A nanobody against a gammaproteobacterial histone acetyltransferase

The chosen site on this histone acetyltransferase from Gammaproteobacteria mixes aromatic and aliphatic side chains with arginines and lysines, spread over helices, strands and loops. A binder has to cover the nonpolar surface while accommodating the charged groups it takes out of water. All structures and binding outcomes here come from computation, and none is a measurement.

The target, possibly one domain of a larger protein: MDIRFKSIDIGTHFFECVAFRRDAYFCSFGTDVGFENSIIGYEALLRQNTLEKGWYYFHIWHKSQLIGQLEFRSFSRSVGTGYVQLIYLIPEYRGLGLGTKLQELIRTQLRDAGCSKAMLCVSRANETALRHYKRSGWEYLFPNPKGKNMDFYQIDL

The starting nanobody: QVQLVESGGGLAKPGGSLRLSCVATGTLSSNYAAGWYRQAPGKDRELVAEIITGRPPNYADSVKGRFTISRDDAKNAVYLQMSDLKSEDTAVYYCNIVNAPNPDQYPFALEYWGQGTRVTVSS

Numbering runs sequentially along each chain, without an antibody scheme. Target residues are marked as such, and all others are the nanobody's. Each mutant is built on and compared with the template, the best design so far.

The first mutant has phenylalanine in place of Ala109 and valine in place of Glu111, both in CDR3. Ala109 grazes target Gln85, and Glu111 forms a salt bridge with target Arg73. Predicted binding is much weaker, with no reliable placement of the nanobody. Crowding and the missing charge are both plausible causes.

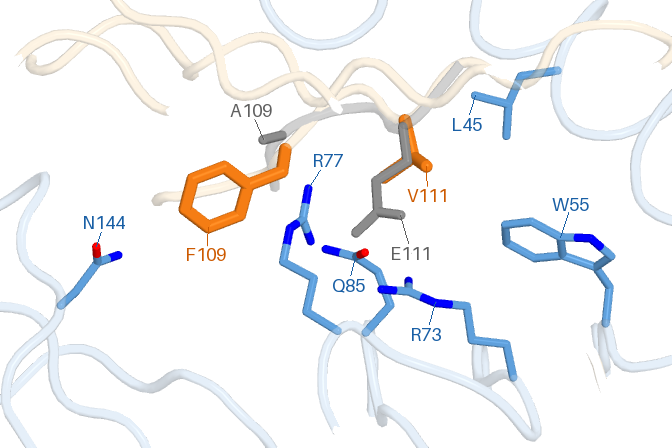
Phe109 and Val111 laid onto the template's pose near target Arg73 and Gln85, with old side chains gray, new ones orange and target residues blue. Throughout, dashed lines are the polar contacts of just the one model drawn; the text counts only contacts that most of the models share.

Serine in place of Ile52 changes a CDR2 residue that lies against target Lys146. The modelled interface deteriorates and the pose becomes uncertain. Serine is probably too small and polar to cover the hydrocarbon stem of the lysine.

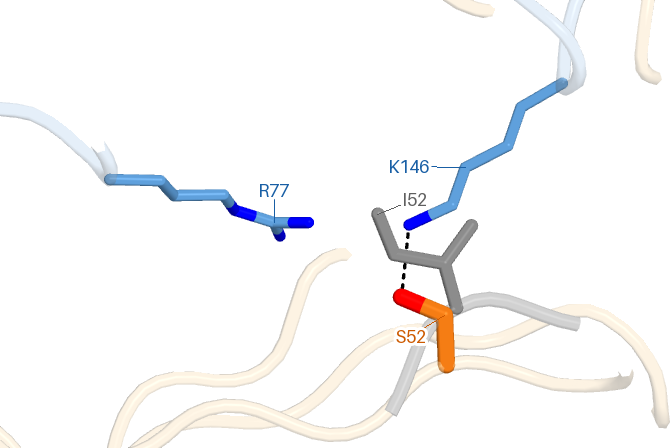
Serine in place of Ile52, with target Arg77 and Lys146.

Next, lysines stand in place of Arg55 and Tyr112. Arg55, in CDR2, rests on target Pro145, while Tyr112, in CDR3, touches target Leu45 and hydrogen-bonds to the backbone of target Ile40. The result is a predicted loss, without a dependable pose. Lysine at 55 keeps the charge, so the missing tyrosine is the likelier cause, though neither is tested alone.

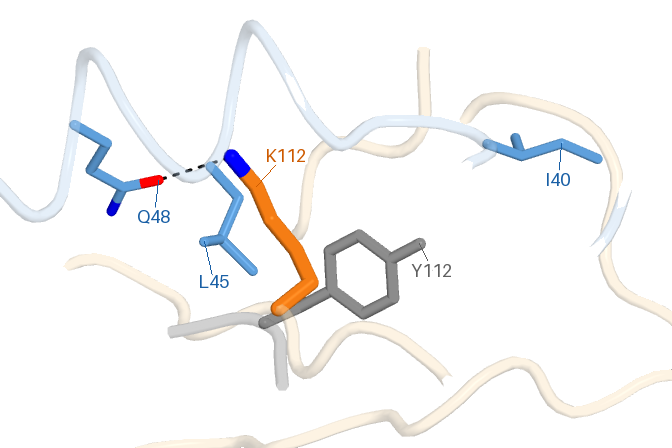
Lysine in place of Tyr112, with target Ile40, Leu45 and Gln48.

Glutamine in place of Glu111 keeps the shape of the residue paired with target Arg73 but removes its charge. Predicted binding is weaker, and the complex cannot be placed with confidence. The charge itself appears to matter, which may also explain part of the loss with valine.

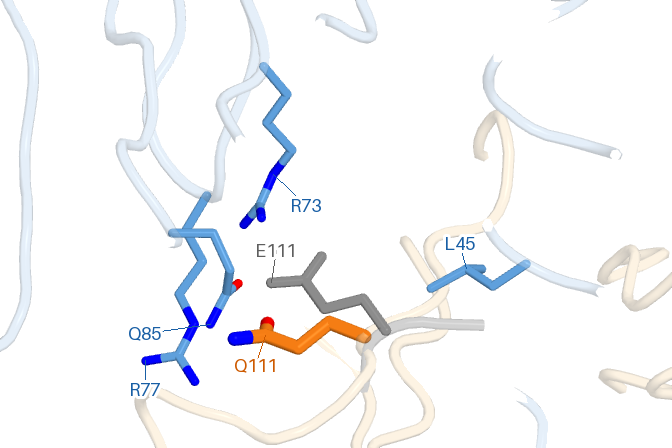
Glutamine in place of Glu111, with target Arg73, Arg77 and Gln85.

Another mutant combines arginine in place of Glu50 with asparagine in place of Tyr106. Glu50, in CDR2, pairs with target Arg77, and Tyr106, in CDR3, packs against target Cys121, Asn144, Lys146 and Phe152. The modelled interface deteriorates, leaving no trustworthy pose. Either reversing a charge beside an arginine or removing a well-packed ring could be responsible.

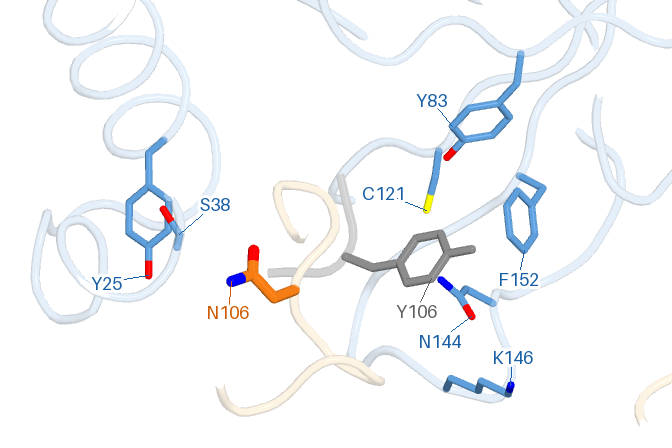
Asparagine in place of Tyr106, with target Cys121, Asn144, Lys146 and Phe152.

Proline in place of Tyr112 revisits the contact with target Ile40 and Leu45. A large predicted loss follows, and the pose is unresolved. Like lysine, proline lacks the ring and hydroxyl, and its constrained backbone may also distort the base of CDR3.

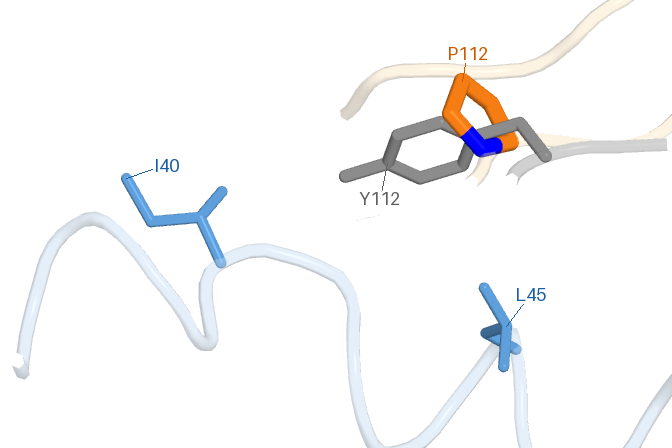
Pro112 laid onto the template's pose, with target Ile40 and Leu45.

Aspartate in place of Asn96 puts a charge at a CDR3 position with no consistent target contact. Predicted binding is essentially unchanged, and the template stays. Asp96 does form a salt bridge with target Arg77, but that arginine already has Glu50 as a partner, and another may only repay the cost of desolvating it.

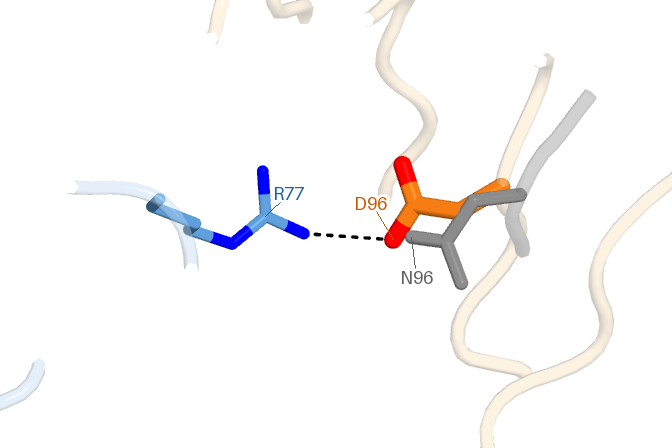
Aspartate in place of Asn96, with target Arg77.

Leucine in place of Phe108 alters a CDR3 residue that packs against a target helix at Ala24, Tyr25, Ser28 and Phe29, with a backbone hydrogen bond to target Arg21. The modelled interface improves, and this mutant becomes the template. Leu108 keeps the hydrogen bond and the packing on target Ala24 and Tyr25. Meanwhile Leu110 gains target Ser38, and Tyr112 leaves target Leu45. The smaller side chain may let the loop settle more comfortably.

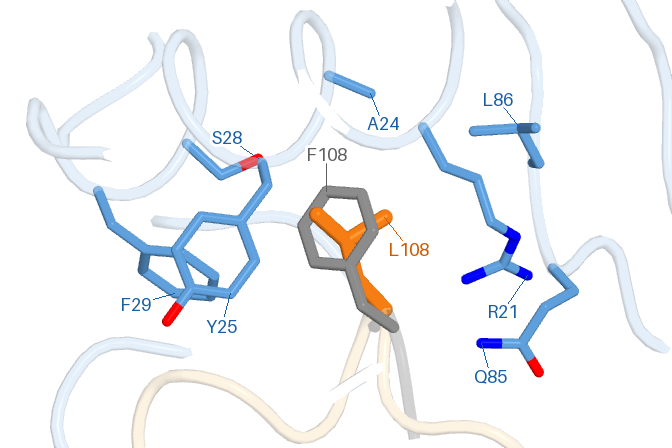
Leucine in place of Phe108, with target Arg21, Ala24, Tyr25, Ser28 and Phe29.

Nearby in CDR3, leucine in place of Gln105 replaces an amide that hydrogen-bonds to target Tyr25 and lies against target Tyr25 and Phe29. This brings a predicted loss. Leucine still touches both rings but cannot make the hydrogen bond, which is the likely cost.

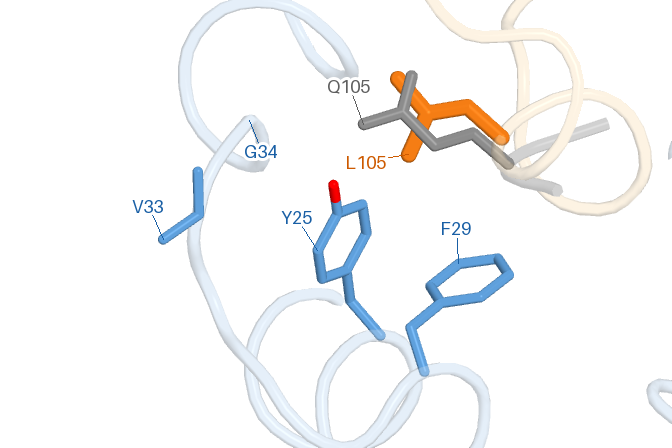
Leucine in place of Gln105, with target Tyr25, Phe29, Val33 and Gly34.

Phenylalanine in place of Arg55 changes the side chain resting on target Pro145. Predicted binding is stronger, and Phe55 joins the template. The contact partner is the same, but aromatic rings stack well on proline, and removing a positive charge near target Lys146 may help too.

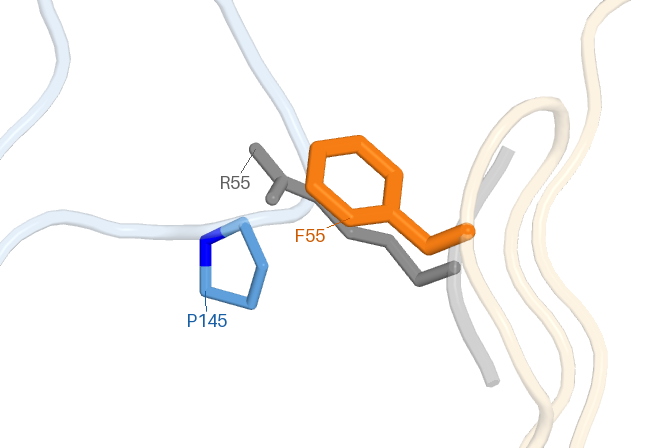
Phenylalanine in place of Arg55, with target Pro145.

Aspartate in place of Ala33 is then paired with glycine in place of Asp104. Ala33, in CDR1, touches target Lys146, and Asp104, in CDR3, brushes target Phe29, Lys148, Asn149 and Met150. The modelled interface deteriorates sharply, and no credible pose emerges. This mutant cannot show how the two substitutions share the loss.

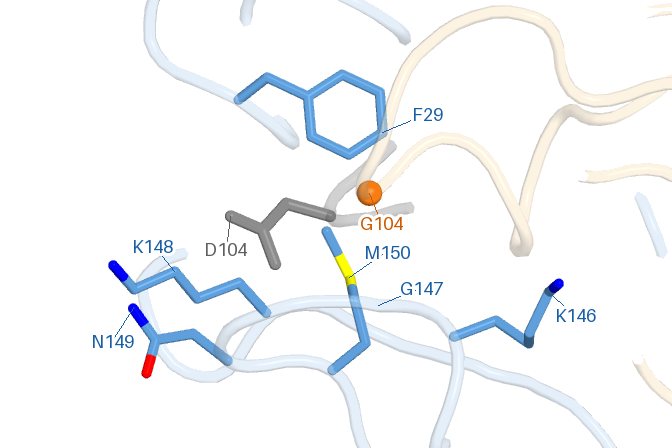
Glycine in place of Asp104, with target Phe29 and the loop around Lys148 and Asn149.

Arginine in place of Pro103 lengthens a CDR3 residue in only light contact with target Lys146, Gly147, Lys148 and Met150. Predicted binding weakens. Arg103 packs on target Lys146 and Gly147 and makes a backbone-to-backbone hydrogen bond with target Lys148. A positive charge among lysines, or the loss of proline's rigidity, probably outweighs these contacts.

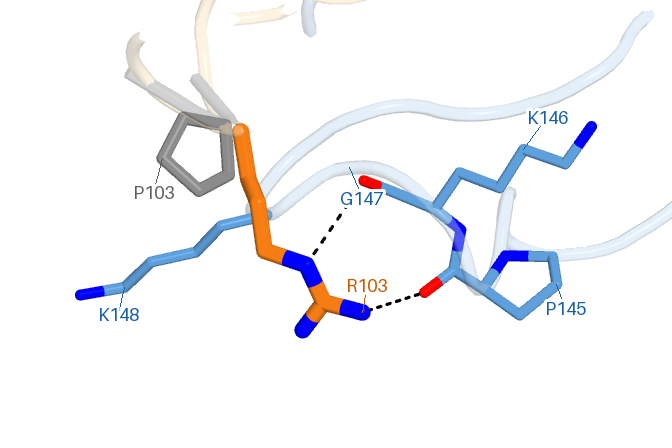
Arginine in place of Pro103, with target Pro145, Lys146, Gly147 and Lys148.

Glycine in place of Asp104, now alone, removes the side chain at the edge of target Lys148 and Asn149. There is a predicted loss, though smaller than when Asp33 accompanies it. Gly104 still skims target Phe29, Lys148 and Met150, but no longer Asn149. It may loosen the loop, and it takes negative charge away from a basic region.

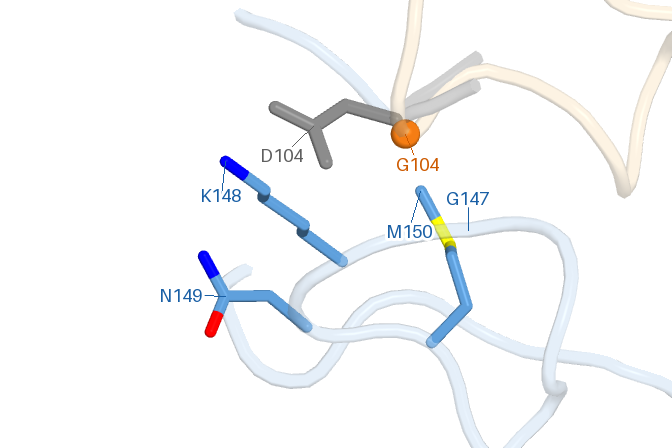
Glycine in place of Asp104, with target Gly147, Lys148, Asn149 and Met150.

Aspartate in place of Pro107 changes a CDR3 residue that packs on target Cys121 and Met150 and hydrogen-bonds through its backbone to target Gln85. The modelled interface deteriorates. Asp107 loses that bond and the cysteine contact, and lies against target Phe29 and Met150. These nonpolar neighbors probably suit a carboxylate poorly.

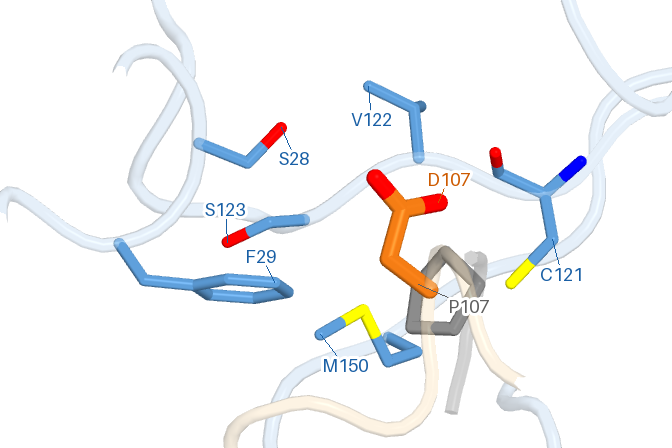
Aspartate in place of Pro107, with target Phe29, Cys121 and Met150.

In CDR1, aspartates go in place of Asn31, which has no lasting target contact, and Ala33, which touches target Lys146. Predicted binding is far weaker. Yet Asp31 hydrogen-bonds to that lysine through its backbone, and Asp33 adds a salt bridge to its packing there. These contacts do not explain the loss, although the neighboring carboxylates may repel each other.

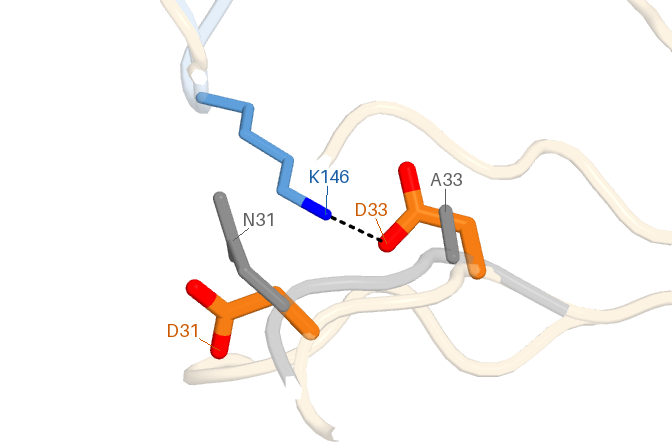
Aspartates in place of Asn31 and Ala33, with target Lys146.

Aspartate in place of Ala33 is also combined with alanine in place of Pro107. The old residues contact target Lys146 and target Gln85, Cys121 and Met150, respectively. The outcome is a predicted gain, and both substitutions enter the template. Asp33 forms a salt bridge with target Lys146, which gains contacts with Asn31, Phe55 and Pro103 while losing Tyr106. Ala107 keeps only target Cys121, so the bond to target Gln85 seems dispensable. Neither substitution can be credited alone, and the earlier losses with Asp33 suggest that its effect depends on its companions.

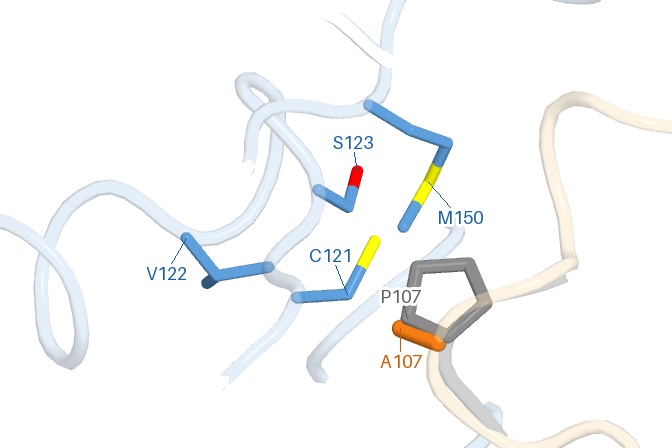
Alanine in place of Pro107, with target Cys121, Val122, Ser123 and Met150.

Arginine in place of Pro103 returns on this template, where the proline packs on target Lys146 and Gly147 and has a backbone hydrogen bond to target Asn144. The predicted loss is large. Arg103 brings its positive charge close to target Lys146, which regains Tyr106 but loses a hydrogen bond from Asn31 and the packing of Phe55. Asp104 also loses its packing on target Gly147. The arginine probably costs more here because there is a closer arrangement around the lysine to disrupt.

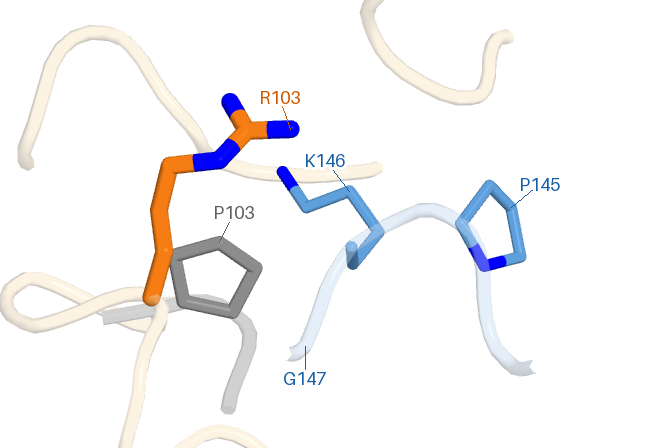
Arginine in place of Pro103, with target Pro145, Lys146 and Gly147.

The best design overall carries Asp33, Phe55, Ala107 and Leu108. Its interface is modelled with confidence, and its predicted binding is much stronger than that of the starting nanobody.

Its sequence: QVQLVESGGGLAKPGGSLRLSCVATGTLSSNYDAGWYRQAPGKDRELVAEIITGFPPNYADSVKGRFTISRDDAKNAVYLQMSDLKSEDTAVYYCNIVNAPNPDQYALALEYWGQGTRVTVSS

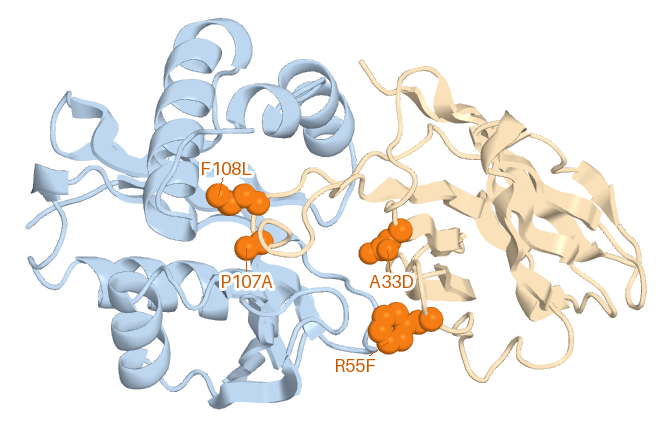
The final complex, with the target pale blue, the nanobody pale orange and side chains that differ from the start as orange spheres.

The predictions favor a binder whose CDR3 combines nonpolar packing with specific polar partners. Against the target helix bearing Tyr25 and Phe29, they prefer leucine to phenylalanine at 108 and a hydrogen-bonding glutamine at 105. They favor an acid at 111 for target Arg73 and tyrosine at 112 for the backbone of target Ile40. Near target Cys121, a small uncharged residue fits at 107, beside the ring of Tyr106. Glu50 pairs with target Arg77, though it and Tyr106 are only tested together. Leu110, against target Ile39, Tyr42 and Leu45, and framework Trp113, against target Trp55 and Phe75, add packing that no mutant probes.

Around target Pro145 and Lys146, the predictions favor an aromatic ring at 55, a nonpolar side chain at 52, proline at 103 and aspartate at 104, with Asp33 helpful only as part of the pairing with Ala107. They disfavor positive charge at 103, a carboxylate at 107, glycine at 104, proline at 112 and acids at both 31 and 33. An added salt bridge or hydrogen bond does not by itself ensure a predicted gain at this site.